Mutations in a minibinder designed against SixA

The target was the phosphohistidine phosphatase SixA from unclassified Ignavibacteria.

Target sequence: MNLYLIRHGDAEPISPTKSDHKRELTPKGKGSIRKAAEGWKKIIKSFDIIAASPLTRAVQTAEIIVEVFNYKEKVITDKRITSGAKFEDFKDFIKSFDEDVIAIVGHEPDMSRHLSALVSSSGSYVEFKKGSIAKIKFEGKVRASGGTLEFLIPSELFK

Starting binder sequence: MEKFSEVEEYPGKDVRIEYRYEGGRYTLSIYSRDGKKLAAAVATDEEDFKKILSVVKEYLEKRR

This is the structural model for those sequences.
């Protein structure tokens, strides 16, 4: 099973006129995600499941990935992968799928915390910047400390 | 133990890349001419790293 963790792209700052969950990707954020996803497509064949935090910026990030990969299914949203979700809920969400290749679009610090809980080694990792993608491989269903981090790539590699 | 380190210059993009393997880990970094780290990626699988490196080189080699 291959799990991909993706941090949403650059988003609007918090303002008095828009709630956090409604904050959208900036034009810069949309552009950088599209360029990154075009690069990912040369490394990753396809996704069986694309899921996102229900927050607007995560859904928008997932929708760009859908377009680039020509993904034919709907993006799945779930509260178990929203901002601040507990690791056990995140893990239970992923375990609900039998599909082999799953992408999750979410937030920091969640992505770093979930990555740390999933991998069997604690080696040095690069920062989980906006628009970054991590690949984690499991020899079965997702489980704590059962994964191998196969890569972590920031969007800045794809100009 | 096996390890390597390589540096490649891309003057048209005003950057250099440094990539290395040590202790089961591949690292790729992009630096500005002034030595500022602009981006870095890590991989632990050789095939994944080769694909990542190939894509990065392709992006850096594209010119008008």
């Amino acid at each position: 099973m291959n799990l991909y963790l993706i941090r949403h792209g650059d988003a609007e700052p918090i303002s008095p006129t828009k709630s956090d969950h409604k904050r959208e990707l900036t034009p810069k954020g949309k552009g950088s995600i599209r360029k990154a996803a075009e690069g990912w497509k040369k490394i990753i064949k396809s996704f069986d499941i694309i899921a996102a935090s229900p927050l607007t910026r995560a859904v928008q990030t997932a929708e760009i990935i859908v377009e680039v990969f020509n993904y034919k299914e709907k993006v799945i949203t779930d509260k178990r992968i929203t901002s601040g979700a507990k690791f056990e809920d995140f893990k239970d969400f992923i375990k609900s799928f039998d599909e082999d290749v799953i992408a999750i679009v979410g937030h920091e610090p969640d992505m770093s915390r979930h990555l740390s809980a999933l991998v069997s080694s604690s080696g040095s990792y690069v920062e989980f910047k906006k628009g970054s993608i991590a690949k984690i491989k499991f020899e079965g269903k997702v489980r704590a400390s059962g994964g191998t981090l196969e890569f972590l790539i920031p969007s800045e590699l794809f100009k | 133990m096996e390890k390597f380190s390589e540096v490649e210059e891309y003057p048209g993009k005003d950057v250099r890349i440094e990539y290395r393997y040590e202790g089961g880990r591949y690292t790729l970094s992009i630096y500005s001419r002034d030595g500022k780290k602009l981006a870095a990626a890590v991989a632990t699988d050789e095939e994944d790293f080769k694909k990542i490196l190939s894509v990065v080189k392709e992006y850096l080699e594209k010119r008008r």

All structures were computed, and each effect reported reflects a prediction model's assessment of the interface rather than a measurement.

The mutation V42F, in the binder's fourth strand, was predicted to strengthen binding. Val42 had rested against the target's Leu152 and shared a backbone hydrogen bond with it. Phenylalanine kept both interactions and also reached the target's Leu149 and Phe151, although the binder's Thr44 lost its hydrogen bond to the Leu149 backbone. The larger ring probably covered more of this hydrophobic strand surface. The variant became the working design.

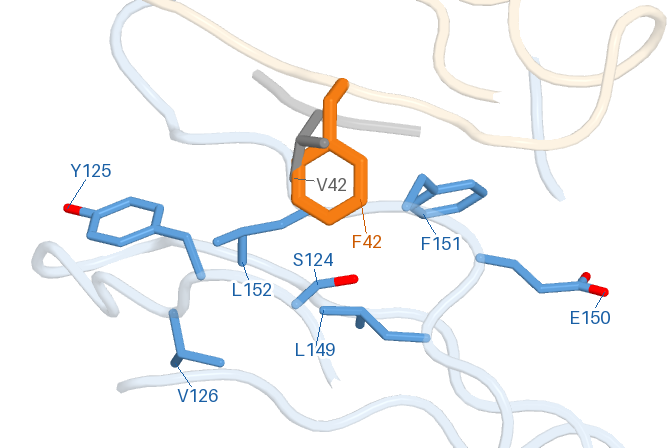
V42F beside target residues Leu149, Phe151 and Leu152, with the old side chain in gray, the new one in orange and the target's residues in blue. Here and below, any dashes link polar atoms that lie close in one sampled model; some don't hold up in repeat predictions, and the text doesn't count them.

V56W, in the binder's helix, came out behind in the prediction. Tryptophan touched the target's Leu157 just as valine had, but the binder's Leu28 and Ala39 both lost contact with that leucine. The bulky, rigid indole may have crowded a site that several binder residues shared. Val56 was retained.

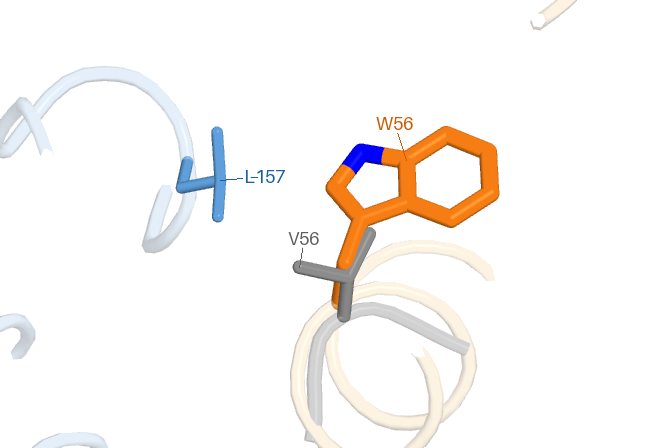
V56W beside the target's Leu157.

With V55A, also in the helix, the binder was less likely to bind, by the model. Val55 had lain against the target's Gly39, Lys42, Ile43 and Phe158, and alanine no longer reached Gly39. The binder's Tyr59 exchanged its hydrogen bonds to the backbone of target residues Lys35 and Gly39 for one to Lys159, while Phe42 lost the target's Phe151 and Val56 gained its Phe158. In this setting, valine seemed to support the arrangement around Tyr59, and it stayed.

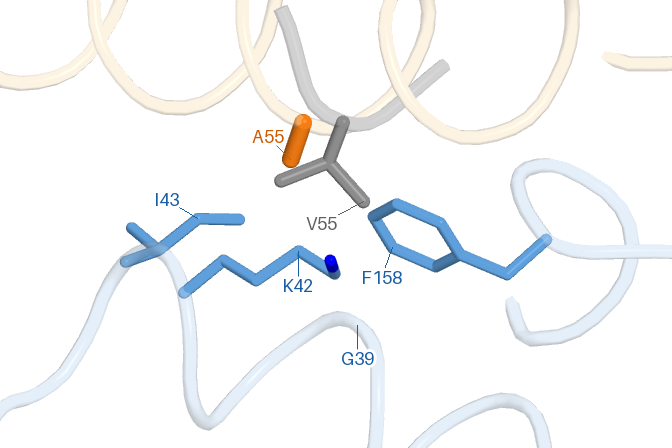
V55A with target residues Gly39, Lys42, Ile43 and Phe158.

For V55L, the predicted effect was strongly negative. Leucine met the same target residues as valine, but the binder's Tyr59 lost its contact and hydrogen bond with the target's Gly39, and Ile52 separated from the target's Ile43. The longer side chain probably wedged the two helices apart, suggesting little spare room here. The working design was unchanged.

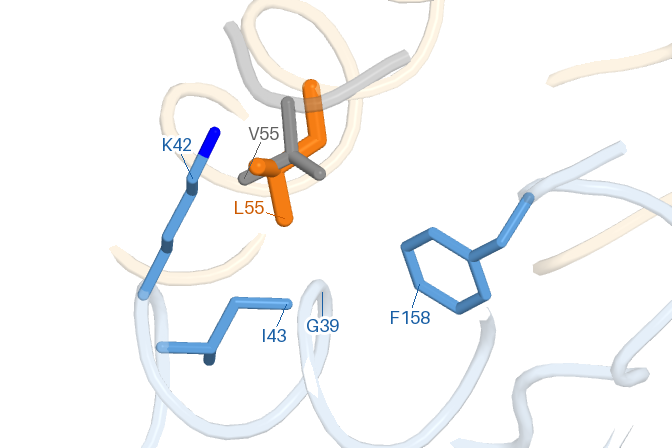
V55L with target residues Gly39, Lys42, Ile43 and Phe158.

The variant L38F/A39L/A41Y/F42Y, confined to the fourth strand, came out far behind in the prediction. The model could not place it reliably on the target, so its contacts were unknown. Previously, Ala39 and Ala41 had fitted against the target's Leu157, Phe42 had covered Leu152, and Leu38 had been peripheral. Enlarging all four may have obstructed the strand pairing, but no single mutation could be blamed, and none was kept.

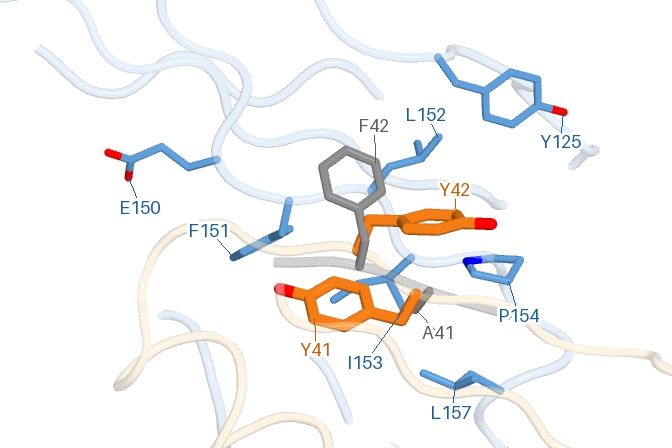
F42Y and A41Y laid onto the earlier design's pose, near target residues Phe151, Leu152, Ile153 and Leu157.

K51P, in the helix, was predicted to weaken binding. Proline preserved the contact that lysine had made with the target's Ile43, but the binder's Asp45 now lay near the target's Glu150, bringing two negative charges together. Proline also lacks the amide hydrogen needed for regular helical bonding, so local strain may have contributed. Lys51 remained.

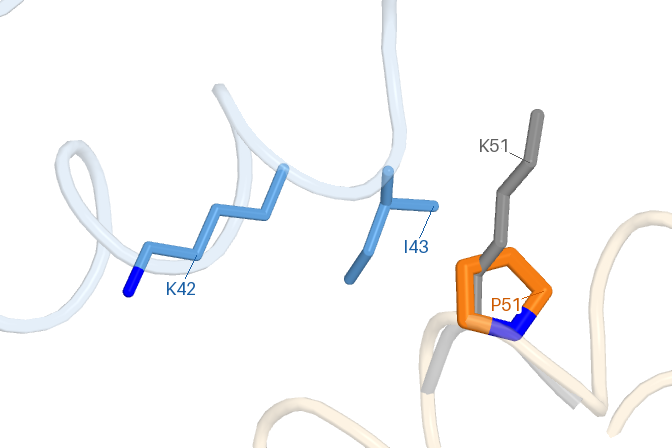
K51P beside the target's Lys42 and Ile43.

The helix mutation V56M left predicted binding about the same. Methionine maintained the contact with the target's Leu157, and the binder's Leu28 lost its own, while Ala39 stayed engaged. A flexible hydrophobic chain apparently fitted where tryptophan had been awkward, though it offered no advantage. The working design kept valine.

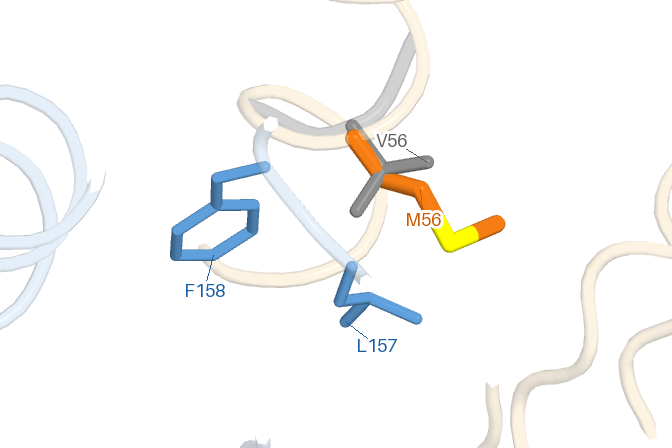
V56M beside the target's Leu157 and Phe158.

A39P, in the fourth strand, made the binder less likely to bind, by the model. Alanine had touched the target's Glu156 and Leu157. Proline kept Glu156 and reached Lys129 and Pro154, but gave up Leu157, as did the binder's Leu28 and Ala41. The new contacts seemingly did not compensate for the looser enclosure of that leucine, and proline's constrained backbone generally suits strands poorly. The mutation was dropped.

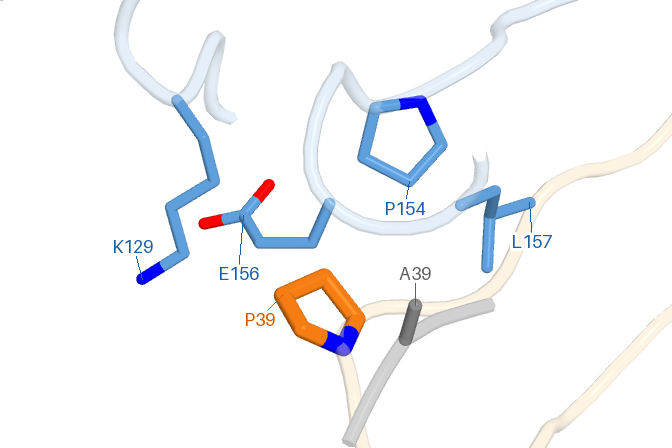
A39P with target residues Lys129, Pro154, Glu156 and Leu157.

The predicted effect of A43E, further along the same strand, was large and negative. Ala43 had only grazed the target's Glu150 and Phe151, and the variant had no dependable docked position. Glutamate would have put a longer, negatively charged side chain between an acidic and an aromatic residue, so repulsion or crowding was a plausible cause. Alanine was retained.

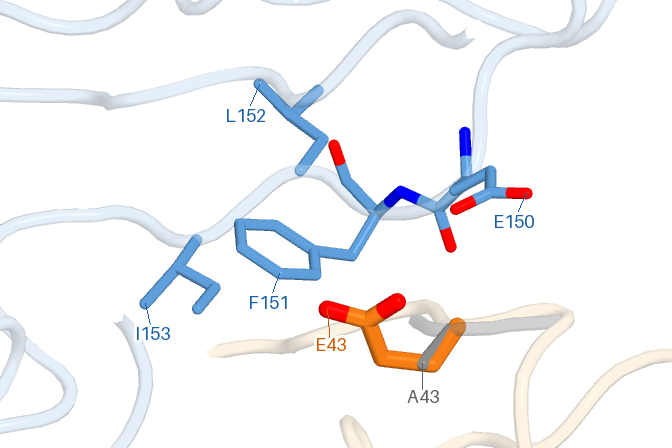
A43E laid onto the earlier design's pose, near the target's Glu150 and Phe151.

L38Q/A39L/F42Y/I52L, combining three strand mutations with one in the helix, was predicted to weaken binding greatly. Ile52 had sat among the target's Ile43, Phe151 and Ile153, where a change of branching could matter, but the modelled complex was too uncertain to show what replaced those contacts. A39L and F42Y had now appeared together in two unfavorable variants, without either being tested alone. The set was discarded.

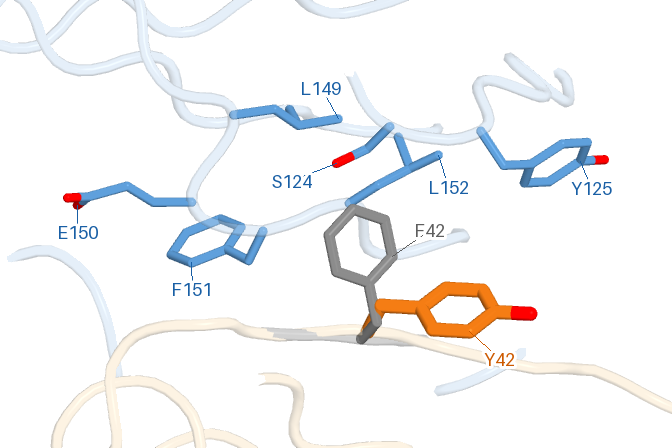
F42Y laid onto the earlier design's pose, near target residues Leu149, Phe151 and Leu152.

A41G, in the fourth strand, came out ahead in the prediction. Alanine had pressed against the target's Ile153 and Leu157, whereas glycine only skimmed them. Elsewhere, the binder's Ile30 and Leu38 gained contact with the target's Lys159, and Thr44 recovered its hydrogen bond to the Leu149 backbone, although Phe42 lost Phe151. Removing the methyl group may have let the strand settle more comfortably against the target. This variant became the working design.

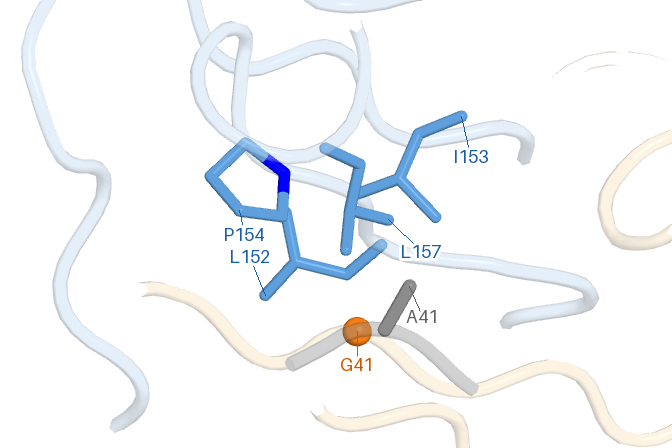
A41G with target residues Leu152, Ile153, Pro154 and Leu157.

With A40W/A43Q/D48Y/K51W, spanning the fourth strand and the helix, the binder was much less likely to bind, by the model. No trustworthy binding arrangement emerged. The two alanines had made only marginal contact, while Asp48 had formed a salt bridge with the target's Lys135 and Lys51 had leaned on its Ile43. The combination removed that charge pair and added considerable bulk, but the contributions could not be separated. None was carried forward.

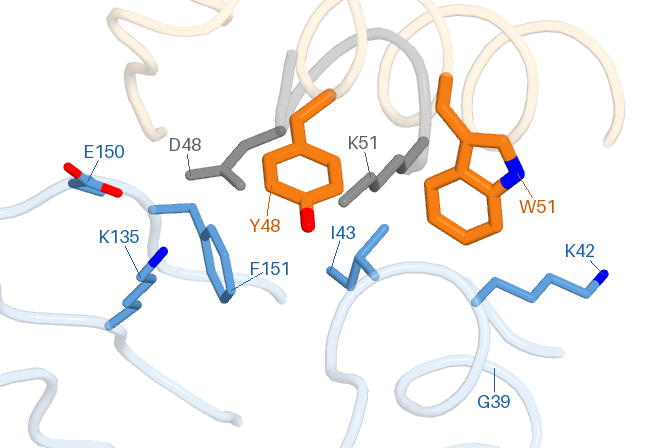
D48Y and K51W with target residues Ile43, Lys135, Glu150 and Phe151.

K13R/A40E/V55A/Y59N, which altered a loop, the fourth strand and the helix, was predicted to strengthen binding. Arg13 kept lysine's hydrogen bond to the backbone of the target's Lys159, and Glu40 was as peripheral as alanine. The larger rearrangement involved the helix. Tyr59 had bonded to the backbone of target residues Lys35 and Gly39, whereas Asn59 bonded to that of Phe158 and Lys159. Ala55 touched only the target's Lys42 and Ile43, but Val56 gained Phe158 and Glu58 lay closer against Lys42. The binder's Leu28 lost the target's Leu157, and Ile30 and Leu38 lost Lys159.

Since V55A alone had been unfavorable, its effect may have depended on its neighbors, perhaps the shorter residue at 59 or the glycine already at 41. No individual mutation could be credited, and all four entered the working design.

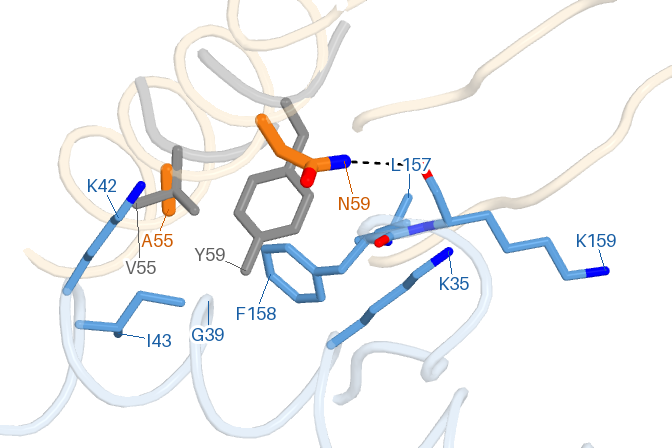
Y59N and V55A with target residues Lys35, Gly39, Lys42, Ile43, Phe158 and Lys159.

G41E, in the fourth strand, came out far behind in the prediction. Glycine had lain just at the edge of contact with target residues Leu152, Ile153, Pro154 and Leu157, and with glutamate the model found no convincing complex. A charged side chain probably could not fit this tight, nonpolar site, consistent with the earlier preference for glycine over alanine. Gly41 stayed.

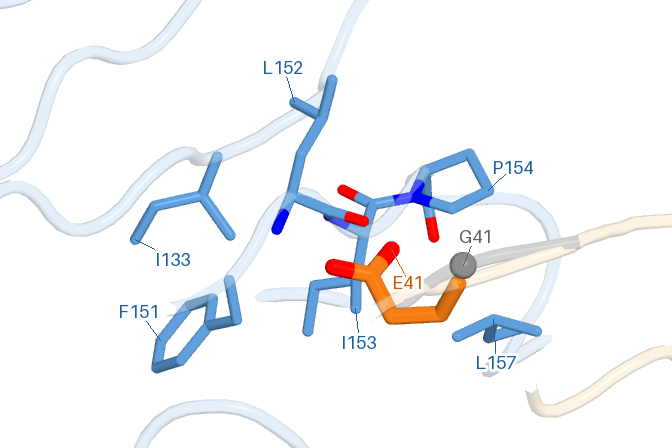
G41E laid onto the earlier design's pose, near target residues Phe151, Ile153 and Leu157.

For D14E, in the second strand, the predicted effect was neutral. Neither aspartate nor glutamate made steady contact with the target, so a conservative exchange had little to act on. The binder's Glu58 lost its close fit against the target's Lys42 without evident cost. The mutation was not adopted.

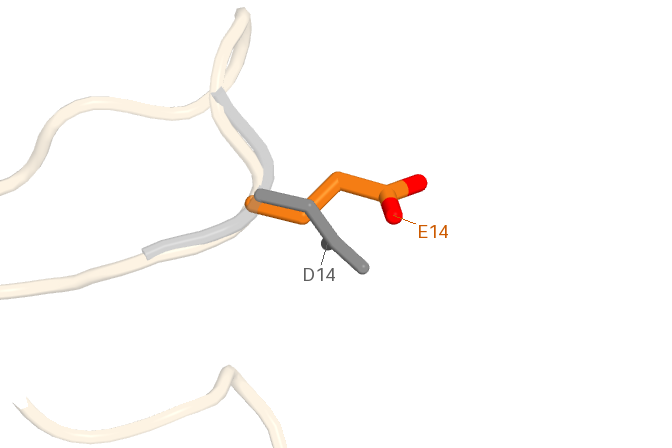
D14E, with no target residue close enough to be drawn.

I30L/L38F/E40S/A55L, affecting the third and fourth strands and the helix, was predicted to weaken binding substantially. Leu30 still touched the target's Leu157, and positions 38 and 40 remained marginal. Leu55 added contacts with the target's Gly39 and Phe158, yet the binder's Ile52 lost Phe151, Arg13 lost its hydrogen bond to Lys159, and Thr44's bond to the Leu149 backbone gave way to one with Glu150. The earlier V55L result made crowding at 55 a reasonable suspicion, though it was not isolated here. The working design stood.

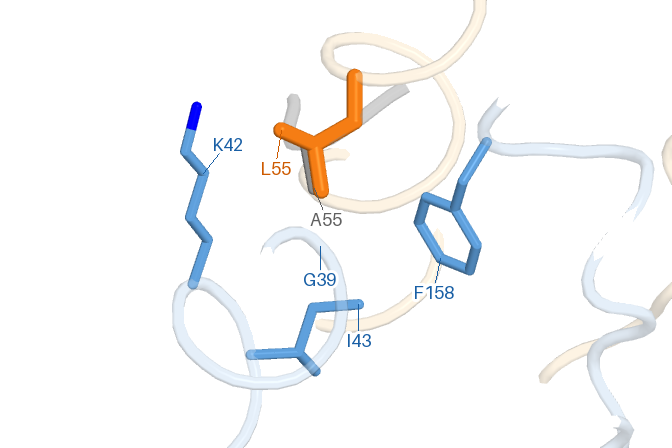
A55L with target residues Gly39, Lys42, Ile43 and Phe158.

The helix variant K51Q/A55W/E58Y/N59W was far less likely to bind, by the model, which could not settle on a placement for it. The mutations removed Glu58's salt bridge with the target's Lys42 and the Asn59 amide that had bonded to the target backbone. They also put tryptophan at 55, where even leucine had seemed too large. Any of these could have contributed, and the variant was set aside.

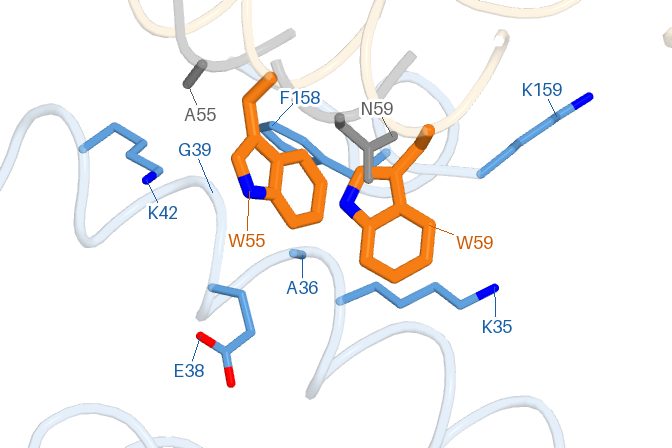
A55W and N59W with target residues Gly39, Lys42, Phe158 and Lys159.

For L28M/E40V/T44N/D48E, spread over two strands, a loop and the helix, the predicted effect was negative. Met28 reached the target's Leu157, Val40 remained peripheral, Asn44 preserved threonine's hydrogen bonds, and Glu48 kept the salt bridge with the target's Lys135. However, the binder's Ala39 shifted from the target's Leu157 to Pro154, and Asn59 lost its bond to Lys159. These modest changes did not clearly explain the outcome. The mutations were not kept.

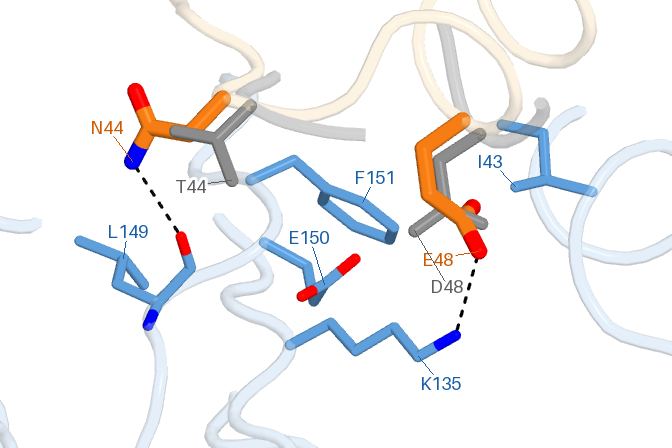
D48E and T44N with target residues Lys135, Leu149, Glu150 and Phe151.

D48N, in the helix, came out about level in the prediction. Aspartate had paired with the target's Lys135 while lying close to the like-charged Glu150. Asparagine gave up the salt bridge, hydrogen-bonded to Glu150 and stayed against Phe151, and the binder's Ala55 regained the target's Phe158. The lost attraction and relieved repulsion may have roughly cancelled. Asp48 was retained.

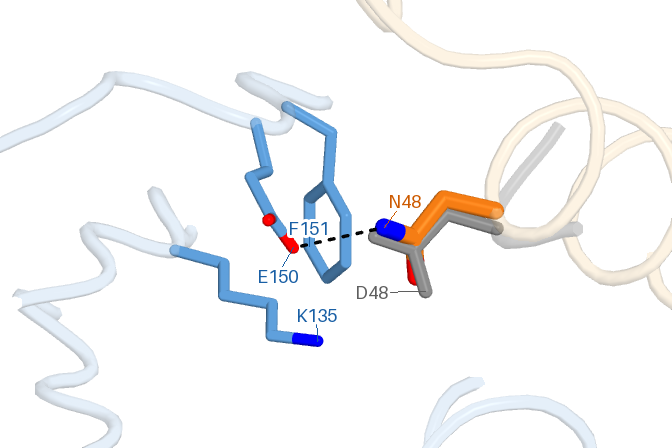
D48N with target residues Lys135, Glu150 and Phe151.

The best design overall therefore carried K13R/A40E/A41G/V42F/V55A/Y59N. It came out far ahead of the starting binder in the prediction, and its interface was modelled with confidence.

Final binder sequence: MEKFSEVEEYPGRDVRIEYRYEGGRYTLSIYSRDGKKLAEGFATDEEDFKKILSAVKENLEKRR

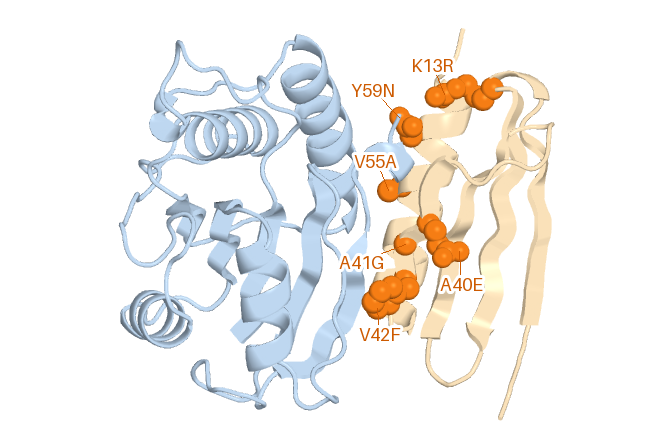
The whole final complex, with the target in pale blue, the binder in pale orange and the side chains that differ from the start as orange spheres.

Taken together, the predictions favored a binder that paired its fourth strand with the target's strand from Leu149 to Leu152, through backbone hydrogen bonds from positions 42 and 44. Phenylalanine at 42 suited the hydrophobic surface of Leu149 and Leu152, while its neighbors were best kept small, with glycine at 41 and alanine at 39 and 43. Moderately sized hydrophobic residues completed the core, with binder positions 30, 39 and 56 around the target's Leu157, and Ile52 against its Ile43, Phe151 and Ile153.

Along the binder's helix, the predictions favored limited bulk at 55: valine in the original setting, or alanine in the combination that included Asn59. Polar residues served the rim, where Arg13 and Asn59 bonded to the backbone at the end of the target chain and Glu58 paired with the target's Lys42. Position 48 accepted either aspartate or asparagine. The changes to avoid, by the model, were glutamate at 41 or 43, proline at 39 or 51, leucine at 55, tryptophan at 56, and the addition of several bulky side chains at once to this closely fitted interface.